# PemK/MazF family toxin minibinder: design notebook

Target: Type II toxin-antitoxin system PemK/MazF family toxin, from Alphaproteobacteria (possibly one domain of the full protein).

Target sequence: MLKFHPARGTLLLCAYEPGFVAPEMVKRRVVVVMSPRLRRRDGLCTVIPLSQTAPSEVCDFHVRVPMEPELPDPWAGAEKWAKADMMATVGFHRLHLIGDGRKEGGQRKYLTPRLSEEKVKEIECAMLCALGLGSLTNHARFTT

Starting binder sequence: QKTPIEVIKGSNPAQQENYLAVLEGLIEALREEGSEQSLSLARELEKAYAETDEIFREEEARRQ

Co-folded model of the target and the binder:
Amino acid sequence: MLKFHPARGTLLLCAYEPGFVAPEMVKRRVVVVMSPRLRRRDGLCTVIPLSQTAPSEVCDFHVRVPMEPELPDPWAGAEKWAKADMMATVGFHRLHLIGDGRKEGGQRKYLTPRLSEEKVKEIECAMLCALGLGSLTNHARFTT
Amino acid sequence: QKTPIEVIKGSNPAQQENYLAVLEGLIEALREEGSEQSLSLARELEKAYAETDEIFREEEARRQ
């Protein structure tokens, strides 16, 4: 369980259980944090899942995310796909650091990778498209 | 072609609240950035929030 508000762009694991019941989604997924601390929704965080599987048809709410270095197994892969149509605001109890094996002596190692600001903006645009607000992707804030 | 928003509209109250929470998060992020462009976009999103919230409230009233 995460005990602090993660920075936007941080990659974490999201546990969709309980609330997502088998045979639905009962897995952990890599997600990216897309909200700061929500003033009126303390302990909640907006996340976008990163899928290993490329969509059969790439839509404006999909973003290819190169993974260099790759995440450790079982989350490995040279690229992932942010699927903004799967956006969710979840409680911190669902969020966990990504494990990176163990140190000498058996202690667990963890990662907190963070996407670049450029990639976060691409995902913001995909989120706007998923929200039906795609015309706002032409706003000056997204152009240099 | 069907957009995700078309799937979300007319949805249950929990899904409607999730939609609004996502907009709130984007608005708060842009306000924290604080540049002229970020604040301008935040204002556009505040308009979208208000319009969407009104739609959800109208749907709730119609069902009663």

Every structure and every outcome here is computed, a model's estimate of binding rather than a laboratory measurement.

## 1. Asn18Ser

The template is the starting design. Candidate one carries Asn18Ser, on the binder's second helix. Asn18 lies against the target's Ala88, and its side chain hydrogen-bonds to the backbone of Thr89, both on a target strand.

Annotation for the binder: Asn18Ser is predicted to make it bind the target no differently. Ser18 makes only marginal contact with Ala88 and Thr89. Serine is polar but shorter, which probably explains the thinner contact; the loss seems to cost little overall. The template stays as it was.

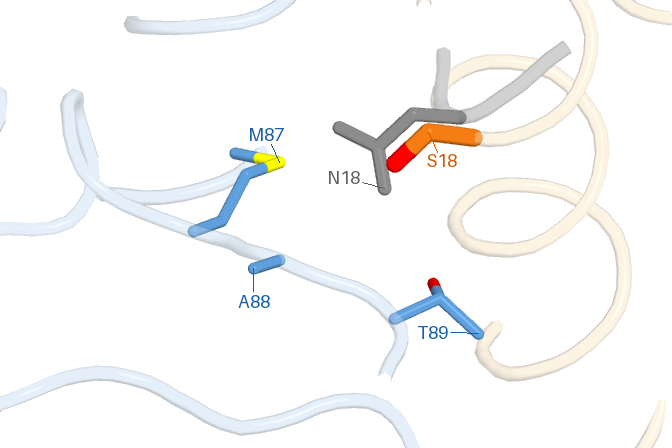
Close-up of Asn18Ser, with the old side chain in gray, the new one in orange and the target's Met87, Ala88 and Thr89 in blue. These views use one predicted model apiece and draw its polar contacts as dashes; the discussion ignores those that don't recur across predictions.

## 2. Tyr19Leu + Ala21Leu

Two changes on helix 2 go onto the starting design together. Tyr19 rests on the target's Leu131, and its side chain hydrogen-bonds to that residue's backbone. Ala21 sits against the target's Arg41 and Thr89.

As long as Tyr19Leu + Ala21Leu is included, the binder is expected to track the template closely. Leu19 still covers Leu131 but has no hydroxyl to hydrogen-bond with, and Leu21 keeps the neighbors Ala21 had. Leucine is hydrophobic like the surface it covers at Leu131, which may offset the lost polar contact. The pair is not carried forward.

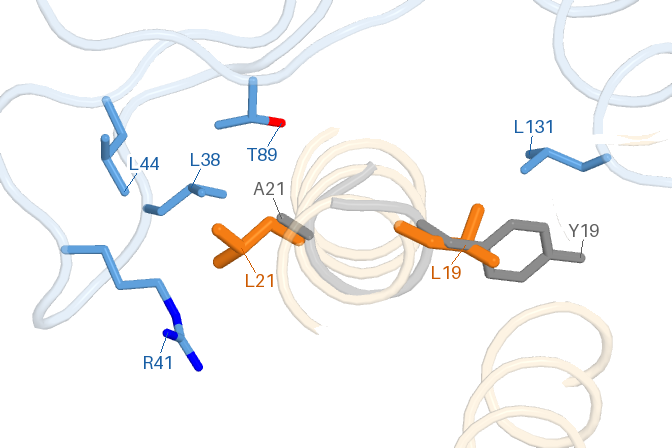
Close-up of Tyr19Leu + Ala21Leu, with the target's Leu38, Arg41, Leu44, Thr89 and Leu131.

## 3. Leu41Asn

This candidate changes a single residue on helix 3 of the starting design. Leu41 nestles among the target's Leu136, His139, Arg141 and Phe142, near the end of the target chain, and its backbone hydrogen-bonds to His139.

After Leu41Asn, the binder is predicted to hold on to the target far more loosely than the template does. The model finds no reliable placement for the complex, so there are no new contacts to read. A likely reason is polarity: asparagine is a poor substitute for leucine beside Leu136 and Phe142. The template is unchanged.

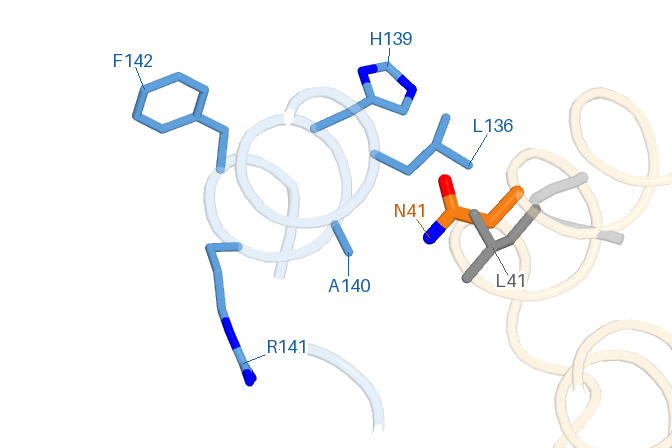
Close-up of Leu41Asn, with the target's Leu136, His139, Ala140, Arg141 and Phe142.

## 4. Leu30Glu + Leu45Val

The starting design takes one change on helix 2 and one on helix 3. Leu30 lies against the target's Arg141. Leu45 only grazes the target's Leu128, Leu133 and Leu136.

Now, when it comes to Leu30Glu + Leu45Val, predicted binding to the target stays where it was. Glu30 forms salt bridges with the target's Arg8 and Arg141, but it also sits near Glu124, a like charge. Binder Glu33 loses its own salt bridge with Arg141, and Pro4 loses its contact with Ala130. Val45 still brushes Leu136. The new charge pairs may simply be balanced by what goes missing. The starting design remains the template.

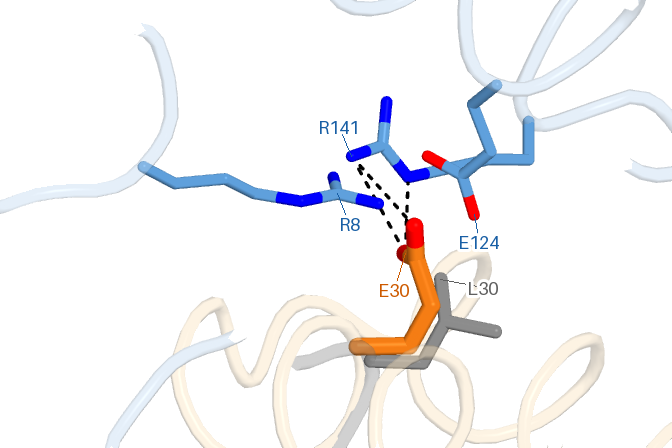
Close-up of Leu30Glu, with the target's Arg8, Glu124 and Arg141.

## 5. Gln37Glu

Gln37, at the start of helix 3 in the starting design, touches the target's Ala140 and Arg141. The change gives it a negative charge.

Gln37Glu vs. the template: predicted equivalent. Glu37 keeps both neighbors, yet no salt bridge with Arg141 appears. Elsewhere, binder Glu28 gains a salt bridge with the target's Arg39, while binder Arg31 comes close to that same arginine, like charge to like. These shifts pull in opposite directions, which may be why little changes. The template is kept.

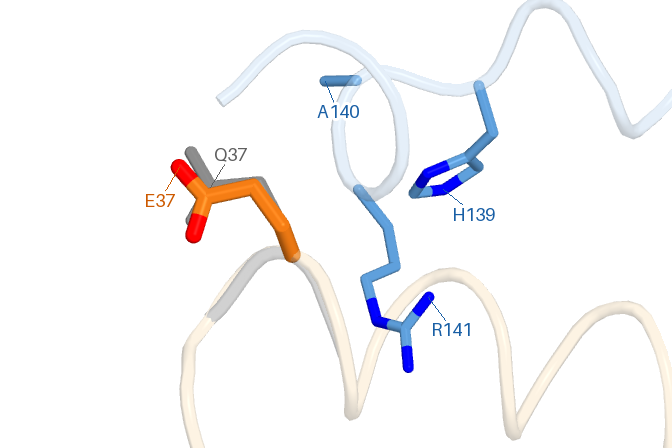
Close-up of Gln37Glu, with the target's His139, Ala140 and Arg141.

## 6. Tyr19Phe

Position 19 returns, this time alone on the starting design. Tyr19 covers the target's Leu131 and hydrogen-bonds to its backbone; phenylalanine keeps the ring and drops the hydroxyl.

Annotation for the binder: Tyr19Phe is predicted to make it bind the target no differently. Phe19 still rests on Leu131, without the hydrogen bond. The hydrophobic contact probably matters more here than the hydroxyl, in keeping with the result for leucine, although that change came with a partner. The template does not move.

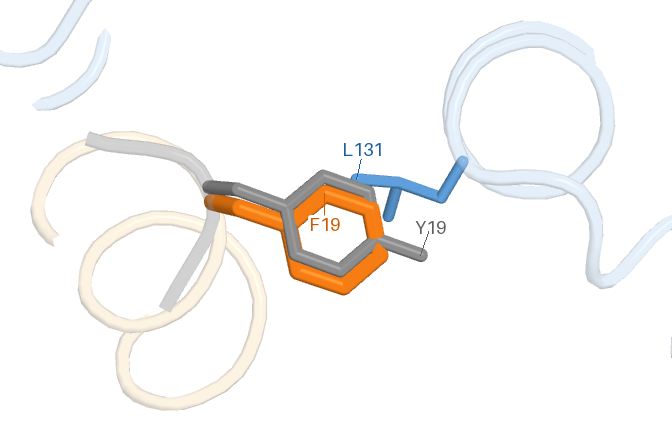
Close-up of Tyr19Phe, with the target's Leu131.

## 7. Gly25Val

Gly25 is in the middle of helix 2 of the starting design, where it just grazes the target's Ser35, Pro36 and Leu38, all on a loop. Valine adds a side chain at this close approach.

As long as Gly25Val is included, the binder is expected to underperform the template by a wide margin. Val25 does press against Ser35, but binder Glu17 loses its salt bridge with the target's Arg41, and Ala21 loses contact with Arg41 and Thr89. The added bulk probably pushes the helix away from its neighbors. The change is dropped.

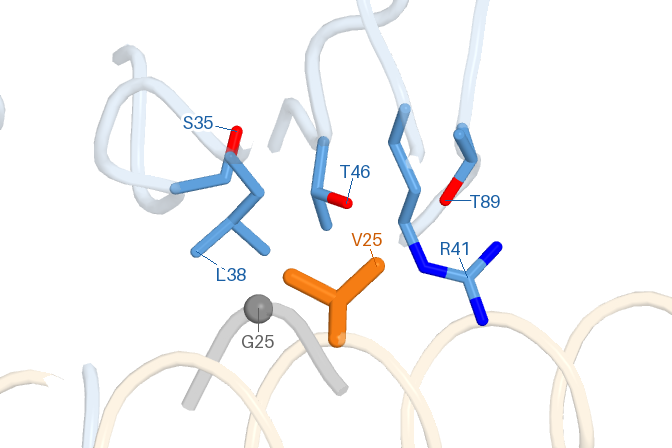
Close-up of Gly25Val, with the target's Ser35, Leu38, Arg41, Thr46 and Thr89.

## 8. Glu28Leu + Glu33Lys

Both changes remove a negative charge from helix 2 of the starting design. Glu28 lies against the target's Pro36 and Leu38. Glu33 has a salt bridge with the target's Arg141, though it also sits near Glu124, a like charge.

After Glu28Leu + Glu33Lys, the binder is predicted to hold on to the target far more loosely than the template does. Leu28 keeps Leu38 but not Pro36. Lys33 pairs with Glu124 and now sits near Arg8, another positive charge. Contacts from binder Leu30 to Arg141, Glu32 to Pro36 and Gln37 to Ala140 disappear. Trading acid for base beside the target's arginines is a plausible cause, but the pair cannot be separated. The template stays.

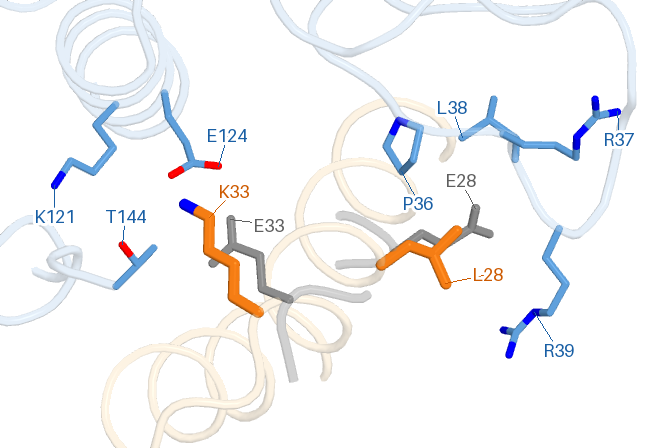
Close-up of Glu28Leu + Glu33Lys, with the target's Pro36, Arg37, Leu38, Arg39, Lys121, Glu124 and Thr144.

## 9. Pro4Phe + Ser40Ala

The next candidate alters helix 1 and helix 3 of the starting design. Pro4 touches the target's Ala130. Ser40 hydrogen-bonds to the target's His139.

Now, when it comes to Pro4Phe + Ser40Ala, predicted binding to the target gets better. Phe4 reaches Gly132 and Leu133, and its backbone pairs with that of Gly132. Binder Val7 now meets Leu131, and Asn18 hydrogen-bonds to the backbone of Met87. Tyr19 loses its hydrogen bond to Leu131, and Ala40 only skims His139. A large hydrophobic ring suits this leucine-rich stretch, so Phe4 may well be the source of the gain, but the two changes arrive together. Both are carried forward, and this candidate becomes the template.

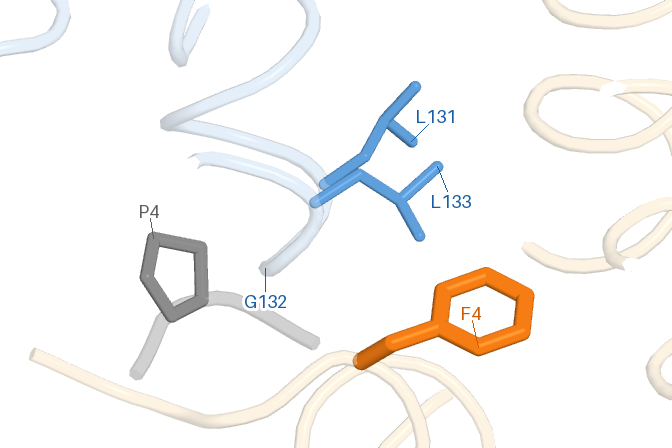
Close-up of Pro4Phe, with the old binder laid onto the new pose and the target's Leu131, Gly132 and Leu133.

## 10. Gln1Gly + Val7Lys

The template now has Phe4 and Ala40. Gln1, in the loop before helix 1, barely reaches the target's Asp60. Val7, on helix 1, covers the target's Leu131.

Gln1Gly + Val7Lys vs. the template: predicted weaker. Gly1 has no lasting contact with the target. Lys7 hydrogen-bonds to the backbone of Ala130 and touches Gly132, but the contact with Leu131 is gone. Putting a charged side chain where a hydrophobic one met leucine is the likelier cost, though Gln1Gly cannot be ruled out. Neither change is kept.

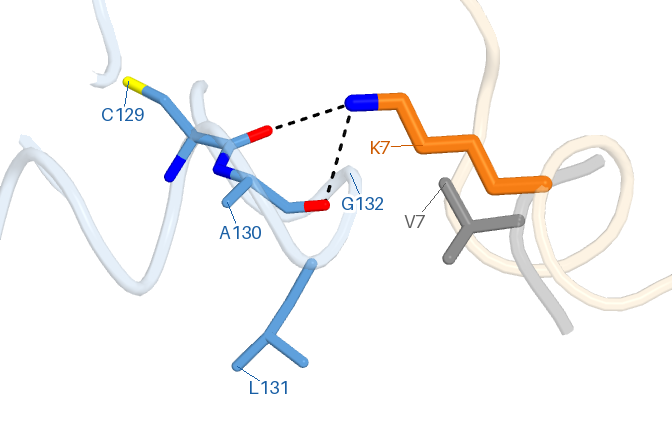
Close-up of Val7Lys, with the target's Cys129, Ala130, Leu131 and Gly132.

## 11. Glu28Asn + Leu41Tyr

Two earlier positions are revisited together on the Phe4/Ala40 template. Glu28 now only grazes the target's Pro36 and Arg39. Leu41 still sits among Leu136, His139, Arg141 and Phe142.

Annotation for the binder: Glu28Asn + Leu41Tyr is predicted to make it bind the target far worse. The modelled complex is too uncertain to give contacts for either new residue. Tyrosine is larger and more polar than leucine and may not fit the site, but the loss of charge at position 28 could contribute too. The template is retained.

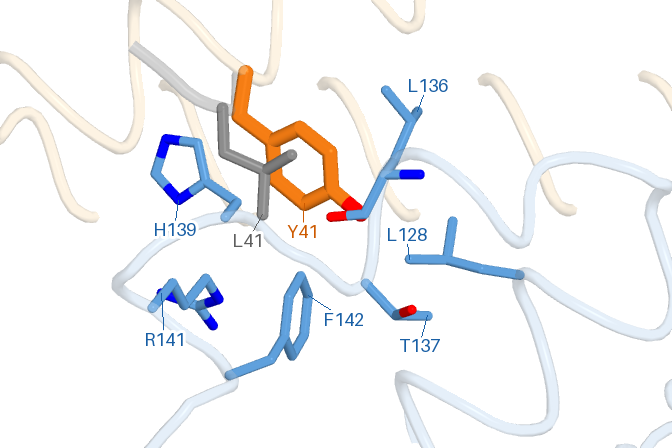
Close-up of Leu41Tyr, with the target's Leu128, Leu136, Thr137, His139, Arg141 and Phe142.

## 12. Thr3Tyr + Glu28Thr

The same template receives a change in the loop before helix 1 and another on helix 2. Thr3 scarcely meets the target's Gly132, and Glu28 skims Pro36 and Arg39.

As long as Thr3Tyr + Glu28Thr is included, the binder is expected to underperform the template. Tyr3 finds no stable partner on the target. Thr28 rests on Pro36 and Leu38, but Phe4 loses its backbone pairing with Gly132, Val7 its contact with Leu131, and Asn18 its hydrogen bond to Met87. The losses cluster around helix 1, so the bulky Tyr3 may be disturbing it; the contacts do not settle the matter. The template holds.

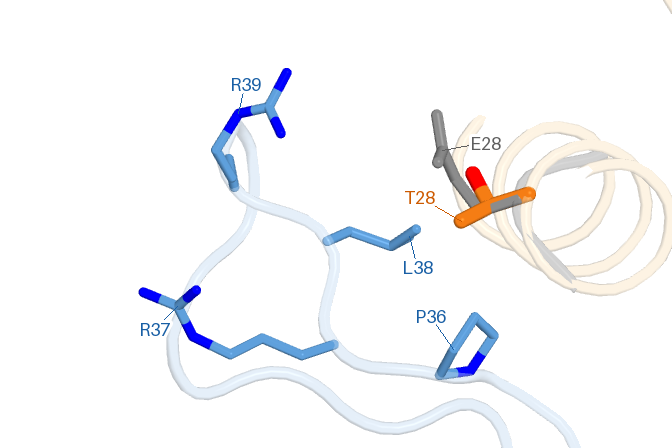
Close-up of Glu28Thr, with the target's Pro36, Arg37, Leu38 and Arg39.

## 13. Phe4Leu + Leu45Tyr

Phe4, on helix 1 of the template, covers the target's Gly132 and Leu133 and pairs with Gly132 through its backbone. Leu45, on helix 3, makes light contact with Leu128, Leu133 and Leu136. Both change at once.

After Phe4Leu + Leu45Tyr, the binder is predicted to hold on to the target far more loosely than the template does. No dependable pose emerges, so the new contacts remain unknown. Leucine is smaller than phenylalanine and tyrosine bulkier than leucine, so either change could upset the fit. Phe4 and Leu45 both stay.

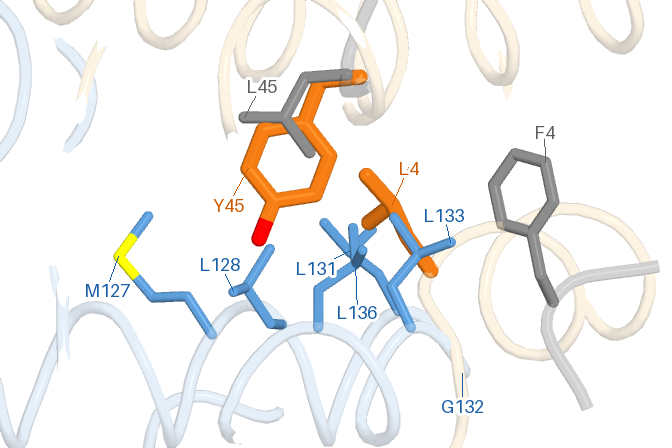
Close-up of Phe4Leu + Leu45Tyr, with the variant laid onto the earlier design's pose and the target's Met127, Leu128, Leu131, Gly132, Leu133 and Leu136.

## 14. Leu41Phe

Position 41 is tested alone on the current template. Leu41 fills the space beside Leu136, His139, Arg141 and Phe142; phenylalanine is also hydrophobic, but larger.

Now, when it comes to Leu41Phe, predicted binding to the target gets worse. Phe41 keeps all those neighbors and adds Leu128. However, binder Gln37 loses Arg141 and Glu44 loses Leu136. The larger ring probably crowds the residues around it, so more contact at position 41 does not mean a better interface. Leu41 remains in the template.

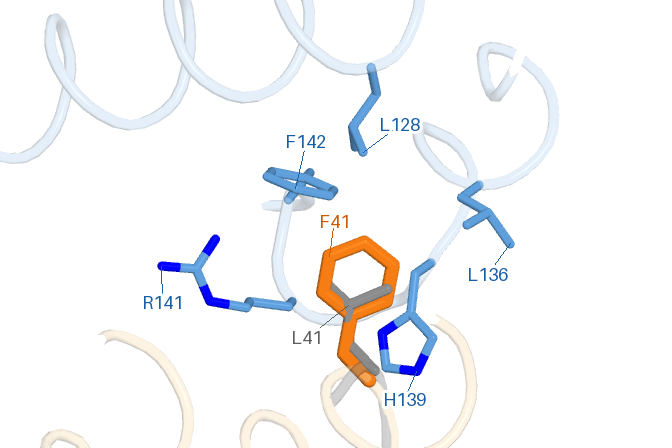
Close-up of Leu41Phe, with the target's Leu128, Leu136, His139, Arg141 and Phe142.

## 15. Tyr19Trp

In the current template, Tyr19 on helix 2 lies against the target's Met87 and Leu131. Tryptophan offers a still larger aromatic surface.

Tyr19Trp vs. the template: predicted weaker. Trp19 touches the same two residues, but Asn18 loses its hydrogen bond to the backbone of Met87 and binder Glu24 no longer lies against Arg41. Size is the likely problem, since the smaller phenylalanine caused no such drop in the starting design. Tyr19 stays.

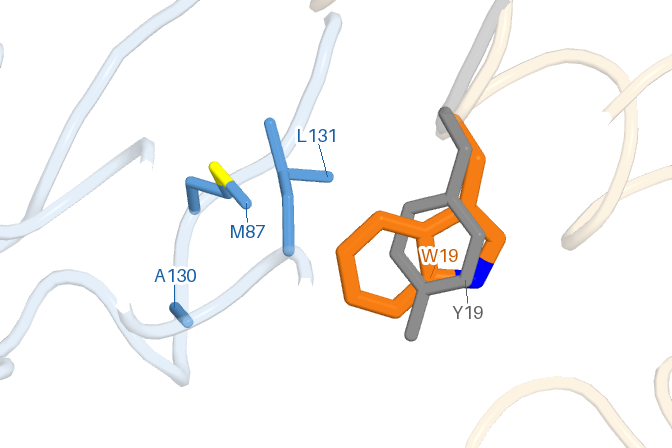
Close-up of Tyr19Trp, with the target's Met87, Ala130 and Leu131.

## 16. Ile8Phe

Ile8 is on helix 1 of the template and has no lasting contact with the target. The change puts an aromatic ring there.

Annotation for the binder: Ile8Phe is predicted to make it bind the target better. Phe8 does not touch the target either. Nearby, Phe4 gains contact with Leu131, while Leu26 loses Met127 and Ala48 loses Leu133. The contacts alone do not explain the gain; an indirect effect, perhaps on how helix 1 is held, is possible. Ile8Phe is carried forward, and the template now has Phe4, Phe8 and Ala40.

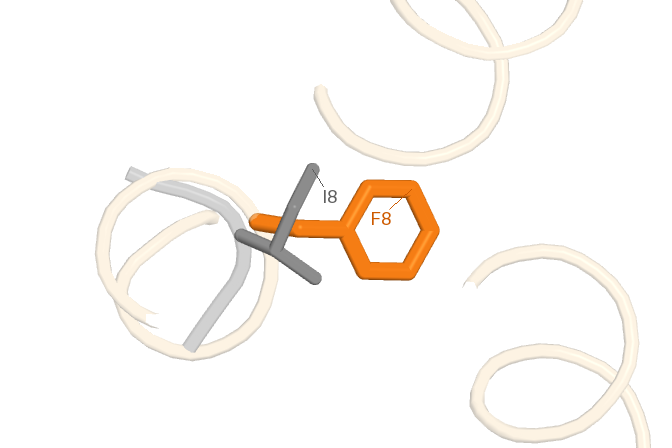
Close-up of Ile8Phe, where no target residue is near enough to be drawn.

## 17. Ala40Ser

This candidate restores the original serine on helix 3 of the new template. Ala40 barely meets the target's His139.

As long as Ala40Ser is included, the binder is expected to track the template closely. Ser40 regains its hydrogen bond to His139, and the backbone of Leu41 bonds to His139 as well. Those polar contacts seem to add little in this setting. That makes Pro4Phe the likelier source of the earlier paired gain, though this test also has Phe8 present. Ala40 stays in the template.

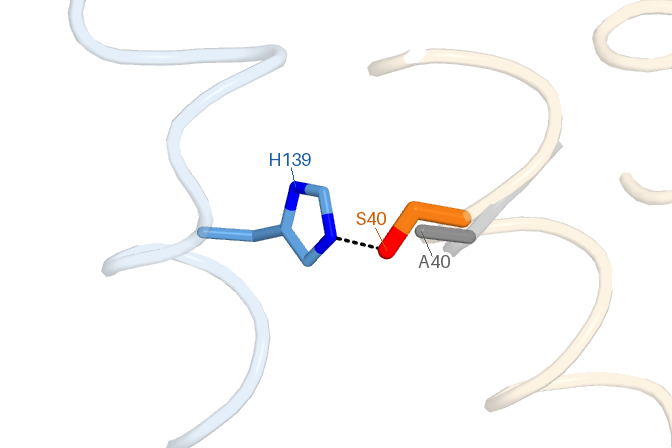
Close-up of Ala40Ser, with the target's His139.

## Final design

The overall best is the starting design with Pro4Phe + Ile8Phe + Ser40Ala. It is predicted to bind far better than the start, with a confidently modelled interface.

Final binder sequence: QKTFIEVFKGSNPAQQENYLAVLEGLIEALREEGSEQSLALARELEKAYAETDEIFREEEARRQ

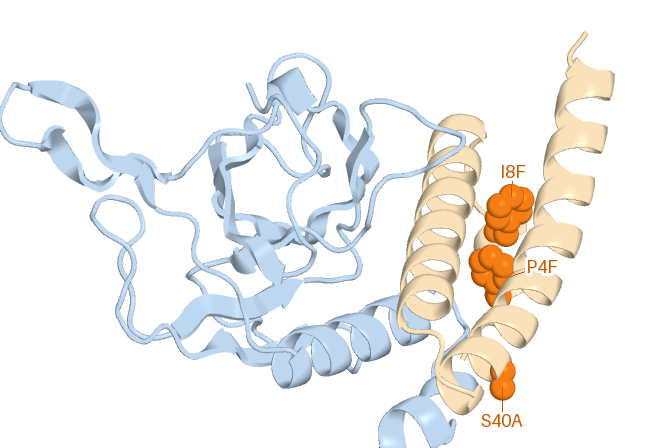
The whole final complex, with the target in pale blue, the binder in pale orange and the side chains that differ from the start as orange spheres.

## What this target wants from a binder

The predictions favor a hydrophobic helix 1 against the target's Leu131 to Leu133 stretch. Phenylalanine at position 4 is the best choice seen, and valine at 7 looks better than lysine, though the tests of Phe4Leu and Val7Lys each included a second change. Phenylalanine at 8 helps without touching the target, a reminder that residues behind an interface can matter.

On helix 2, position 19 wants a hydrophobic side chain of moderate size over Leu131: tyrosine and phenylalanine serve equally, leucine appears to, and tryptophan is too much. Position 25 favors glycine, because valine there is costly. Acids suit the side facing the target's arginines. Glu17 and Glu24 pair with Arg41, Glu28 with Arg39 and Glu33 with Arg141 in the final model. Replacements at 28 and 33 accompany weaker predictions, but always in pairs, so their separate costs are unknown.

On helix 3, leucine at 41 is the clearest requirement. It fits among Leu136, His139, Arg141 and Phe142, whereas asparagine is far worse and phenylalanine is worse even with its extra contact. Positions 18, 37 and 40 are more forgiving of the modest changes tried. The predictions advise against polar groups in the leucine-lined sites, bulk where the helices already sit close, and judging a change by its own contacts while its neighbors lose theirs.